Researcher: A tyrosine sits in the Cys-Pro-Tyr-Cys motif of our target, glutaredoxin, at the site facing a 70-residue minibinder.

The target sequence is: MSLELYKLPGCPYCAKVETKLDELGLDYVEHEVPSSHSDRDAVESVSGQTGVPVLVDPDHDIDGMPESDDIVAHLEQHYAE

The starting binder is: MSIEEIIELIKEYGEELVELLKDEDPEFAEIIKLALNGNVEDMIKKLKKLGYGEDYAFEIEEAVEEIKNQ

The predicted pose of the binder on its target:
């Protein structure tokens, strides 16, 4: 099962999550979202809101977790040895 | 009023936008006030409460930095 990250290029909060994923050596599928929030049907479908970053982690029943600090805490909890 | 329109208004009215929005959009007025004071974590919490993702905080911070460089 693959981790997935919905991201906006240039967003420092998305970069924070990507840095943590890279530090932990985790592979993930990138989903770039459009700049316009009204065009973000995909991330809205998984998380119930249009903001990014959003993490999908099927191995831990994460359907779409928003908020970079929550995502980093989740990754540290479950993937850091 | 949309958050994109609010962000453009920051660039036009600067700090005065807080008072201009006080009666019409008090939640956004507070968000802008927090951004002006550098309270990024509190700004993100308020954006989340309104249903806006934290990537809007980046856009708001960018607009606030523009007015501070004048």

Modeller: Every structure and outcome here is a prediction, with no binding measurement behind it. Each step makes substitutions in the binder and is compared with the incumbent, the best design so far.

Researcher: What happens with Glu54His and Phe58Gln, both in helix 5?

Modeller: Glu54 lies against the target's Tyr13, Pro53 and like-charged Glu67 and hydrogen-bonds to Ser68, while Phe58 rests on its Pro12. The pair is inferior by the score. No reliable binding pose emerges, perhaps because hydrogen bonds and ring packing are disturbed together.

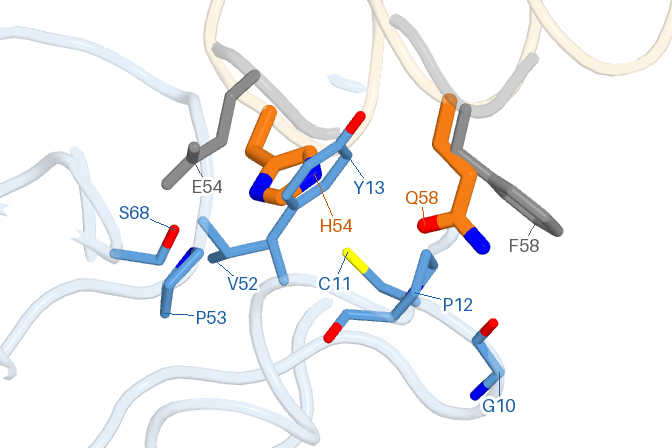
Glu54His and Phe58Gln overlaid on the earlier pose near target Pro12, Tyr13 and Ser68, with old side chains gray, new ones orange and target residues blue. These views use one predicted model apiece and draw its polar contacts as dashes; only those that persist from model to model count as bonds in the text.

Researcher: And Phe58Trp alone?

Modeller: Phe58 touches the target's Pro12. The score is essentially unchanged, so the starting design stays. The larger indole spreads over target Leu8, Gly10, Cys11, Pro12 and Tyr13, but the wider contact brings no clear gain here.

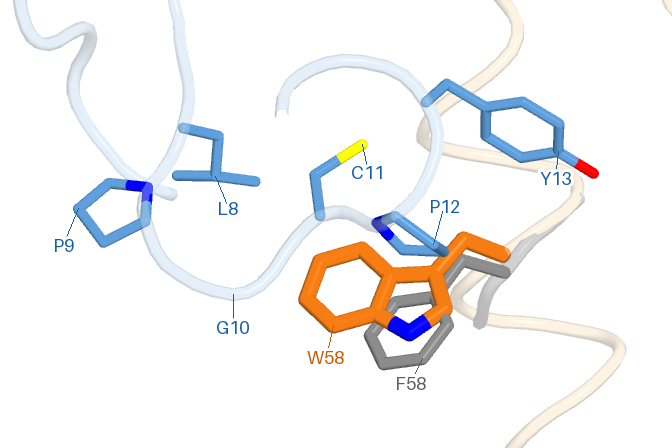
Phe58Trp beside the target stretch from Leu8 to Tyr13.

Researcher: How about Gly53Asn with Glu61Trp?

Modeller: Gly53, in a loop, grazes the target's Gln49 and Gly51, and Glu61 in helix 5 hydrogen-bonds to its Tyr13. This variant is inferior by the score and cannot be placed with confidence. The loop may need glycine's flexibility, or tryptophan may fit poorly by Tyr13.

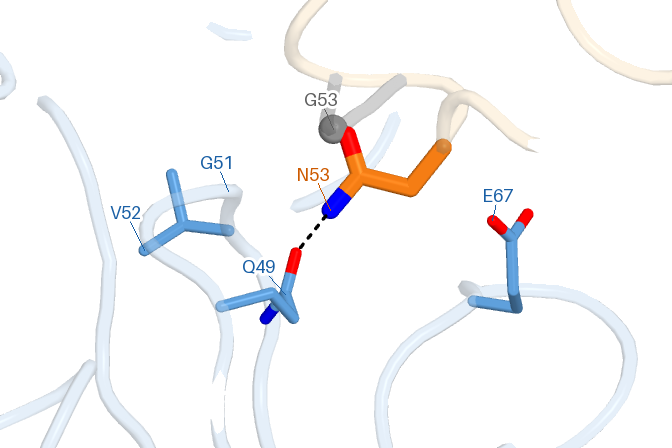
Gly53Asn near target Gln49, Gly51, Val52 and Glu67.

Researcher: What does Tyr56Ala do alongside Phe58Trp?

Modeller: In helix 5, Tyr56 leans on and hydrogen-bonds to the target's His37, and Phe58 meets its Pro12. The combination is superior by the score and becomes the incumbent. Trp58 covers target Gly10 through Tyr13, while Ala56 hardly reaches His37. Binder Asp55 loses its hydrogen bond to that histidine, but binder Ile3 now meets it. The binder also gains a salt bridge from Lys48 to target Glu67 and a hydrogen bond from its Gly51 backbone to target Thr50. Since Phe58Trp alone is neutral, removing the tyrosine seems to matter, perhaps by letting the binder settle differently.

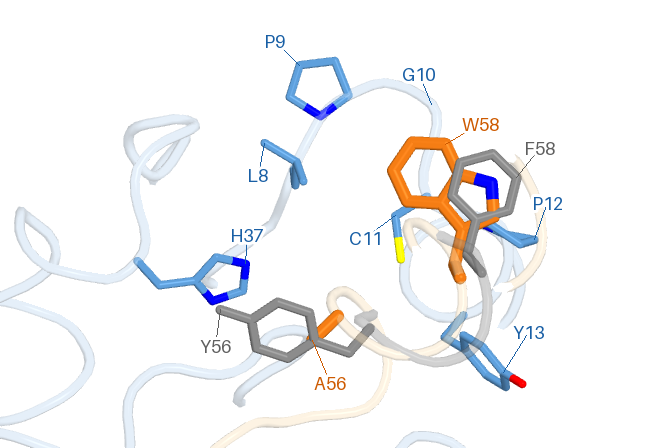
Tyr56Ala and Phe58Trp with target His37 and Leu8 through Tyr13.

Researcher: What about Ile3Asn and Ile44Leu?

Modeller: Ile3 in helix 1 contacts the target's His37, and Ile44 in helix 4 its Tyr13. By the score, the result is inferior. Both replacements only skim their partners, and binder Tyr52 and Glu59 lose their contacts with His37, although Asp55 regains its bond. Isoleucine's shape probably suits one or both rings better.

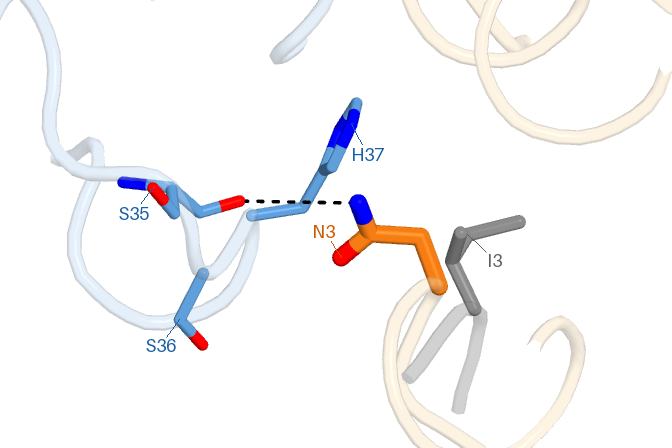
Ile3Asn beside target Ser35, Ser36 and His37.

Researcher: And Ile3Val with Glu54Gly?

Modeller: Ile3 sits on the target's His37, while Glu54 hydrogen-bonds to the backbone and side chain of its Ser68. This step is far inferior by the score, with no dependable pose. Glycine has no side chain to make those bonds, a plausible cause, though the shorter valine may contribute.

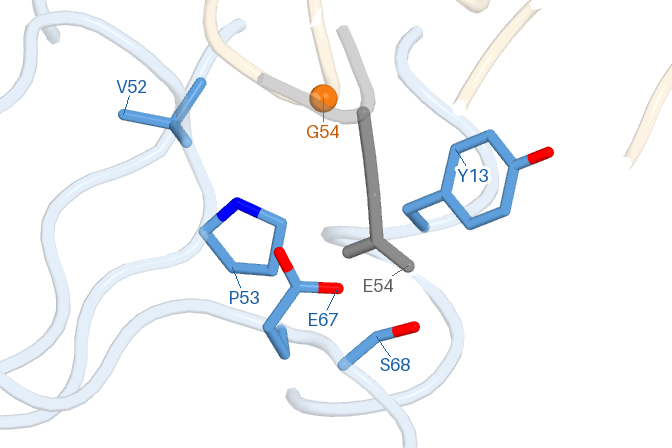
Glu54Gly overlaid on the earlier pose near target Tyr13, Glu67 and Ser68.

Researcher: How do Glu4Asn and Trp58Val fare?

Modeller: Glu4 in helix 1 brushes the target's Ser35 to His37, and Trp58 covers its Gly10 to Tyr13. They are far inferior by the score. The binder's placement becomes uncertain, possibly because valine cannot replace a broad ring, but neither substitution is isolated.

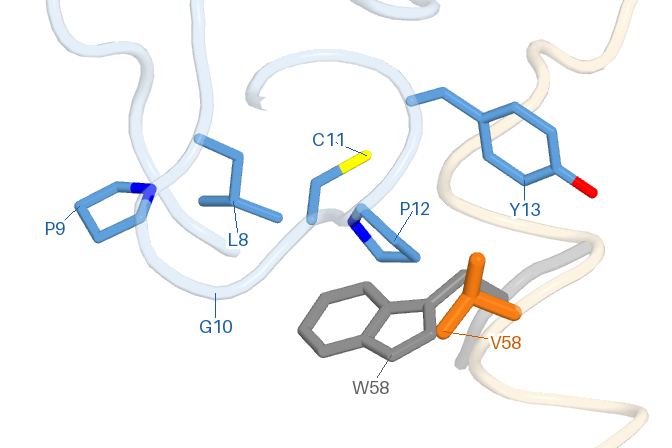
Trp58Val beside target Leu8 through Tyr13.

Researcher: What comes of Ile67Tyr?

Modeller: The binder's Ile67, late in helix 5, has no lasting contact with the target. The variant is far superior by the score and takes over as incumbent. Tyr67 has no lasting contact either, so the interface does not explain the gain. An effect on the binder's own fold is one guess.

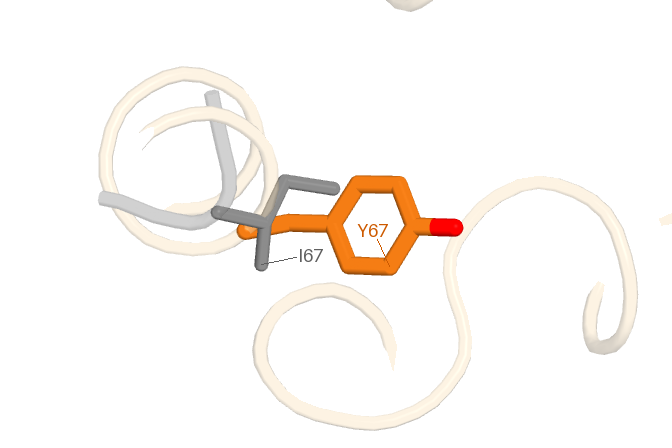
Ile67Tyr, with no target residue near enough to draw.

Researcher: And Trp58Ser?

Modeller: Trp58 still lies across the target's Gly10, Cys11, Pro12 and Tyr13. Serine is far inferior by the score and yields no trustworthy pose. This single substitution suggests that the patch needs a broad nonpolar surface against it, which a small hydroxyl side chain cannot supply.

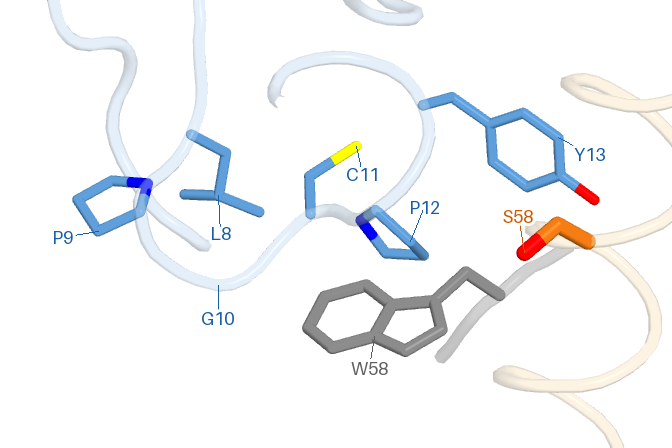
Trp58Ser facing target Leu8 through Tyr13.

Researcher: What about Ala56His?

Modeller: Ala56 only grazes the target's His37. By the score, histidine is far inferior. It touches and hydrogen-bonds to His37, and binder Glu61 bonds to target Tyr13. However, binder Ile3 and Glu59 lose His37, and binder Gly51 loses its backbone pairing with target Thr50. As with tyrosine, a ring here seems to make its own contact at the expense of others.

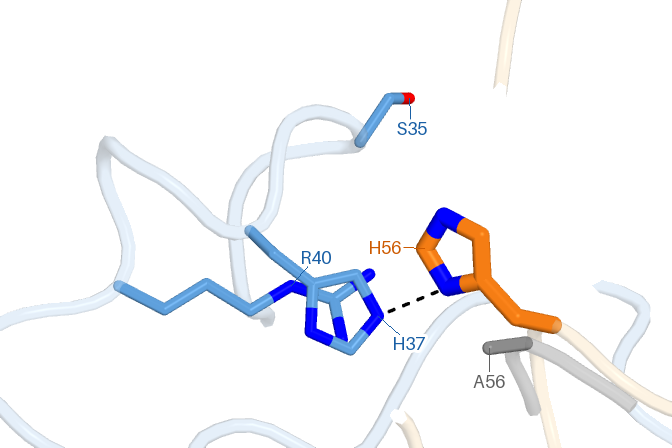
Ala56His near target Ser35, His37 and Arg40.

Researcher: How does Glu54Thr compare?

Modeller: Glu54 nestles against the target's Tyr13 and Glu67 while hydrogen-bonding to its Ser68. Threonine proves far inferior by the score. No convincing pose remains, probably because this short, neutral side chain cannot reach Ser68 and accept hydrogen bonds as the carboxylate does.

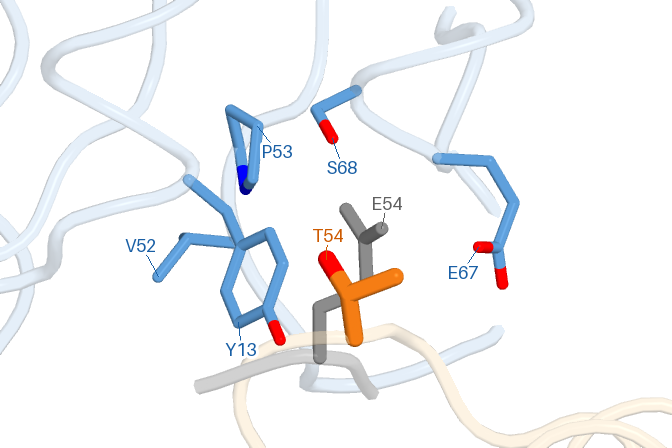
Glu54Thr among target Tyr13, Pro53, Glu67 and Ser68.

Researcher: And Glu41Asp?

Modeller: Glu41 in helix 4 makes no persistent target contact. The two designs are about level by the score, and the incumbent stays. Aspartate keeps the charge and likewise stays clear of the target, which may be why little changes.

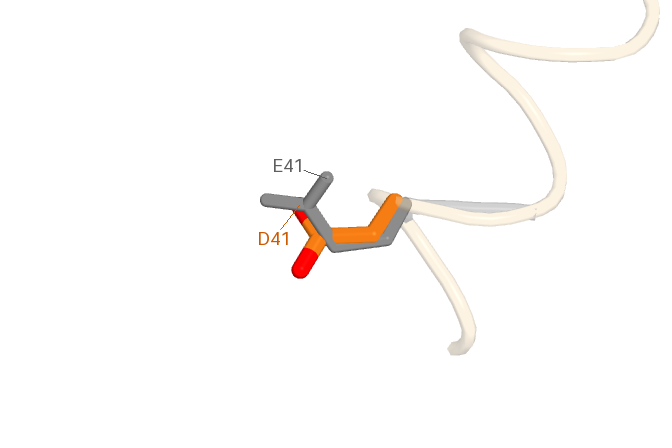
Glu41Asp, with no target residue within drawing range.

Researcher: What does Glu4Asp do?

Modeller: In the incumbent, Glu4 touches the target's Ser36 and hydrogen-bonds to its His37 backbone. Aspartate is superior by the score and is carried forward. It keeps those contacts and adds a hydrogen bond to Ser36, while binder Trp58 now reaches target Leu8. The shorter side chain appears to hold the carboxylate at a better distance for this loop.

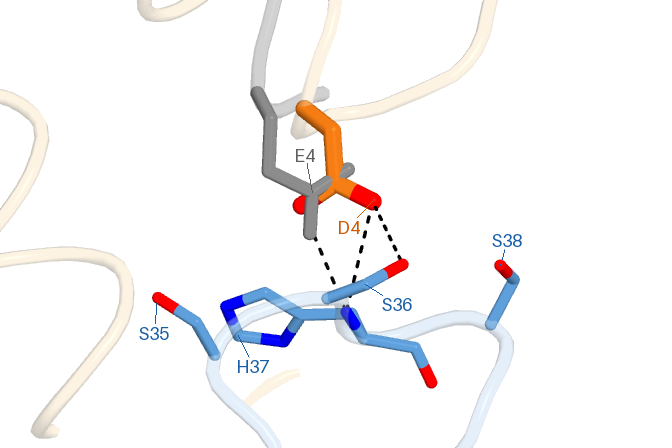
Glu4Asp beside target Ser35, Ser36, His37 and Ser38.

Researcher: And Ile44Val?

Modeller: Ile44 now makes only glancing contact with the target's Tyr13. The substitution is far inferior by the score. Valine loses that touch, binder Lys48 stops packing against target Glu67, and binder Asp55 leaves target Leu8 and Cys11. Isoleucine may therefore help position its neighbours.

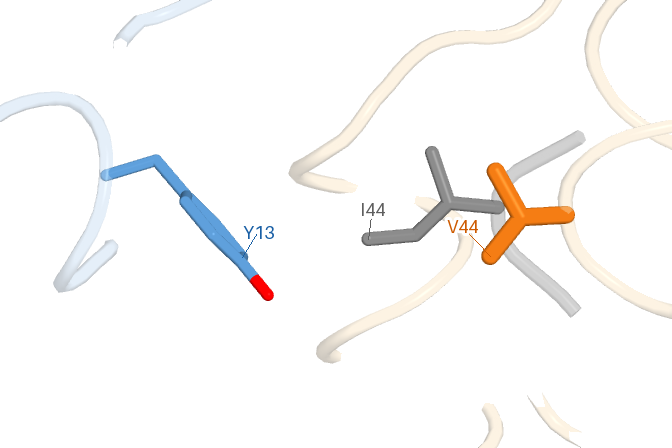
Ile44Val near target Tyr13.

Researcher: What about Ala35Gly with Glu62Gln?

Modeller: Neither Ala35 in helix 3 nor Glu62 in helix 5 steadily contacts the target. Together the substitutions are far inferior by the score. The new residues also stay off the target. Binder Asp4 gains contacts with target His37 and Ser38, but binder Lys48 loses target Glu67, and the backbone pairing with target Thr50 goes. That suggests an indirect shift, of unclear origin.

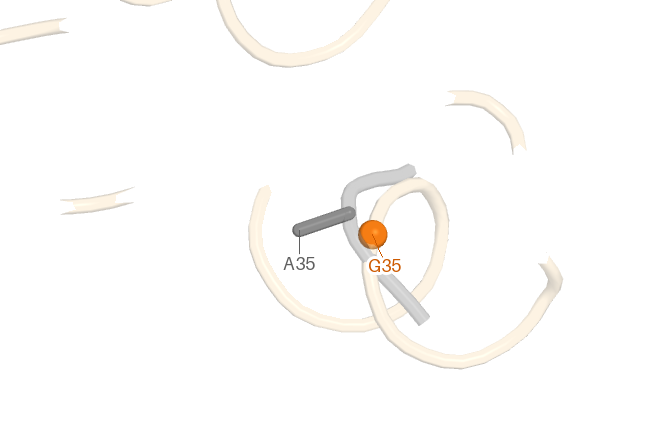
Ala35Gly, with the old binder overlaid on the new pose and no target residue close enough to draw.

Researcher: And Ala35Gly with Phe28Leu?

Modeller: Both positions are in helix 3, without stable target contact. The score is about the same, so the incumbent is kept. Neither replacement engages the target, though binder Asp55 loses contact with target Cys11. This points toward Glu62Gln in the previous step, unless Leu28 compensates for the glycine.

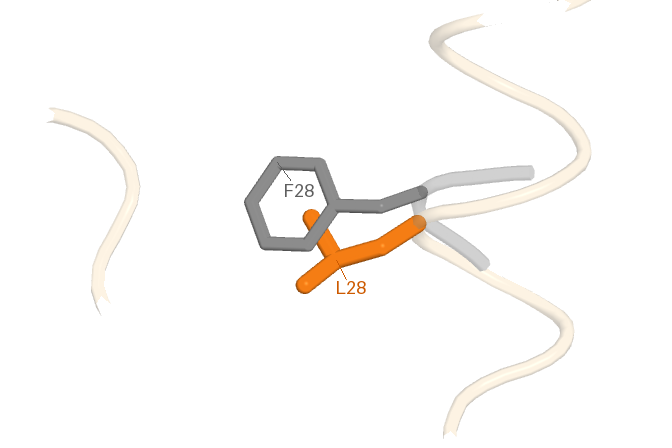
Phe28Leu, with no target residue close enough to show.

Researcher: How do Ile3Thr and Asp4Leu fare?

Modeller: Ile3 rests on the target's His37, and Asp4 hydrogen-bonds to its Ser36 and His37 backbone. The pair comes out far inferior by the score. Neither new residue holds the target, and binder Lys48 loses its packing against target Glu67. Leucine's side chain cannot hydrogen-bond and threonine offers less nonpolar surface, so either could release this loop.

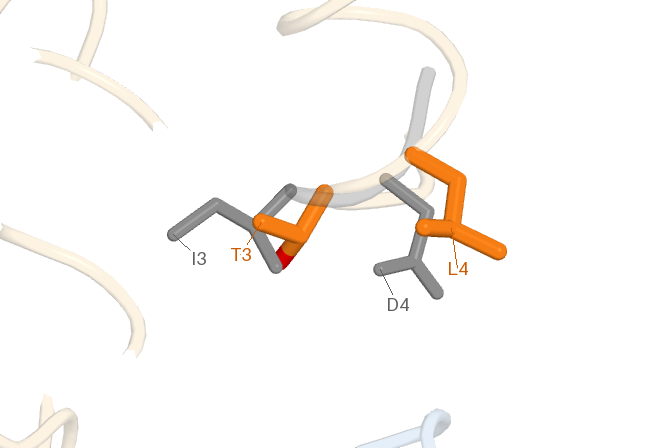
Ile3Thr and Asp4Leu, with the old binder overlaid on the new pose and no target residue in drawing range.

Researcher: What happens with Lys48Tyr and Glu59Ser?

Modeller: Lys48 in helix 4 forms a salt bridge with the target's Glu67, and Glu59 in helix 5 hydrogen-bonds to its His37. By the score, this step is far inferior. Tyrosine touches Glu67 without pairing its charge, and serine makes no steady contact. Binder Gly51 also loses its bonds to target Thr50. Either missing side-chain interaction could be responsible.

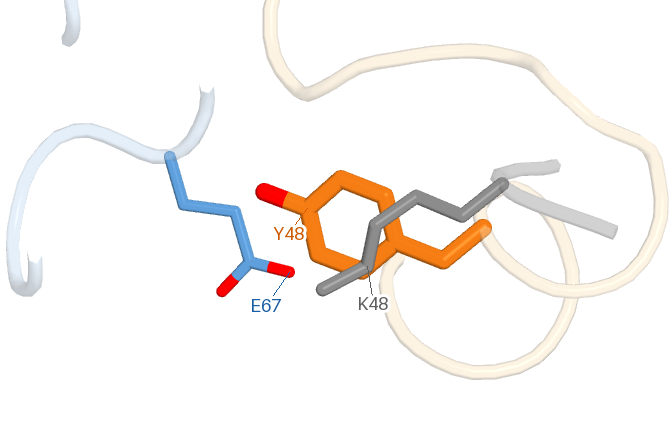
Lys48Tyr beside target Glu67.

Researcher: And Glu54Trp?

Modeller: Glu54 contacts the target's Tyr13 and Glu67 and hydrogen-bonds to its Ser68. Tryptophan is far inferior by the score, leaving no credible pose. Every variant replacing this glutamate, with a small or a large residue, loses its pose, so the carboxylate's reach and hydrogen bonding probably count for more than bulk.

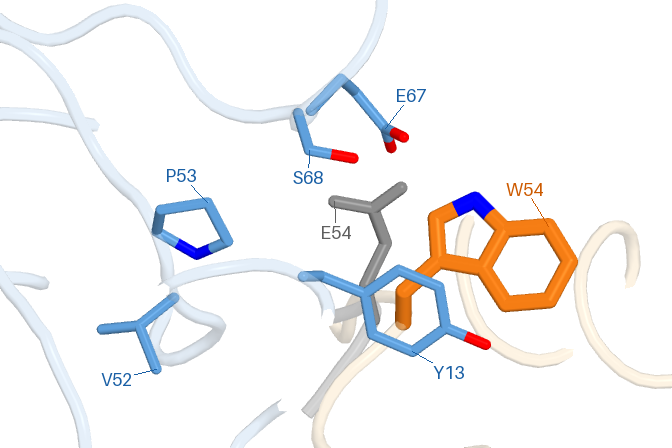
Glu54Trp among target Tyr13, Pro53, Glu67 and Ser68.

Researcher: Which design is best overall?

Modeller: The one carrying Glu4Asp, Tyr56Ala, Phe58Trp and Ile67Tyr. It is far superior to the start by the score, and its interface is predicted with confidence.

Its sequence is: MSIDEIIELIKEYGEELVELLKDEDPEFAEIIKLALNGNVEDMIKKLKKLGYGEDAAWEIEEAVEEYKNQ

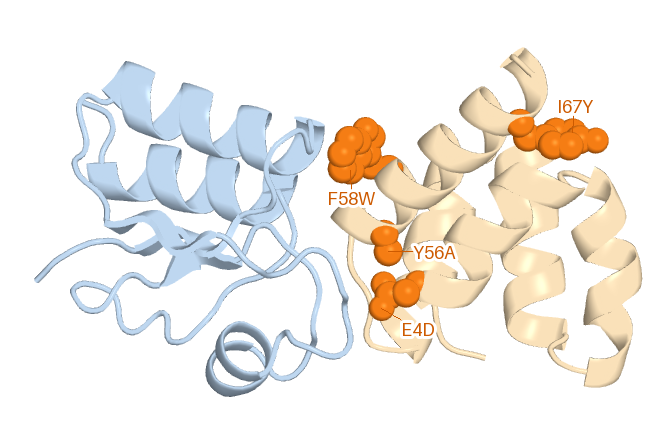
The final complex, with the target pale blue, the binder pale orange and side chains that differ from the start as orange spheres.

Researcher: So what does this target want from a binder?

Modeller: In helix 5, the predictions favor glutamate at 54 to hydrogen-bond with target Ser68, and a large aromatic at 58 over the target's Pro12 and its neighbours. Position 56 does best small. Binder Asp55 pairs with target Arg40 and bonds to the target's Val52 backbone, though no substitution tests it.

Around that core, they favor isoleucine at 3, aspartate at 4 and glutamate at 59 against the target's His37 loop, lysine at 48 opposite its Glu67, and the binder's Gly51 backbone paired with target Thr50. The evidence for positions 3, 48 and 59 comes only from paired substitutions. Ile44 and Tyr67 are also preferred in the binder, despite little or no direct contact.

The predictions argue against replacing Glu54, putting a small residue at 58, or adding a ring at 56, where a new hydrogen bond can come with the loss of contacts elsewhere.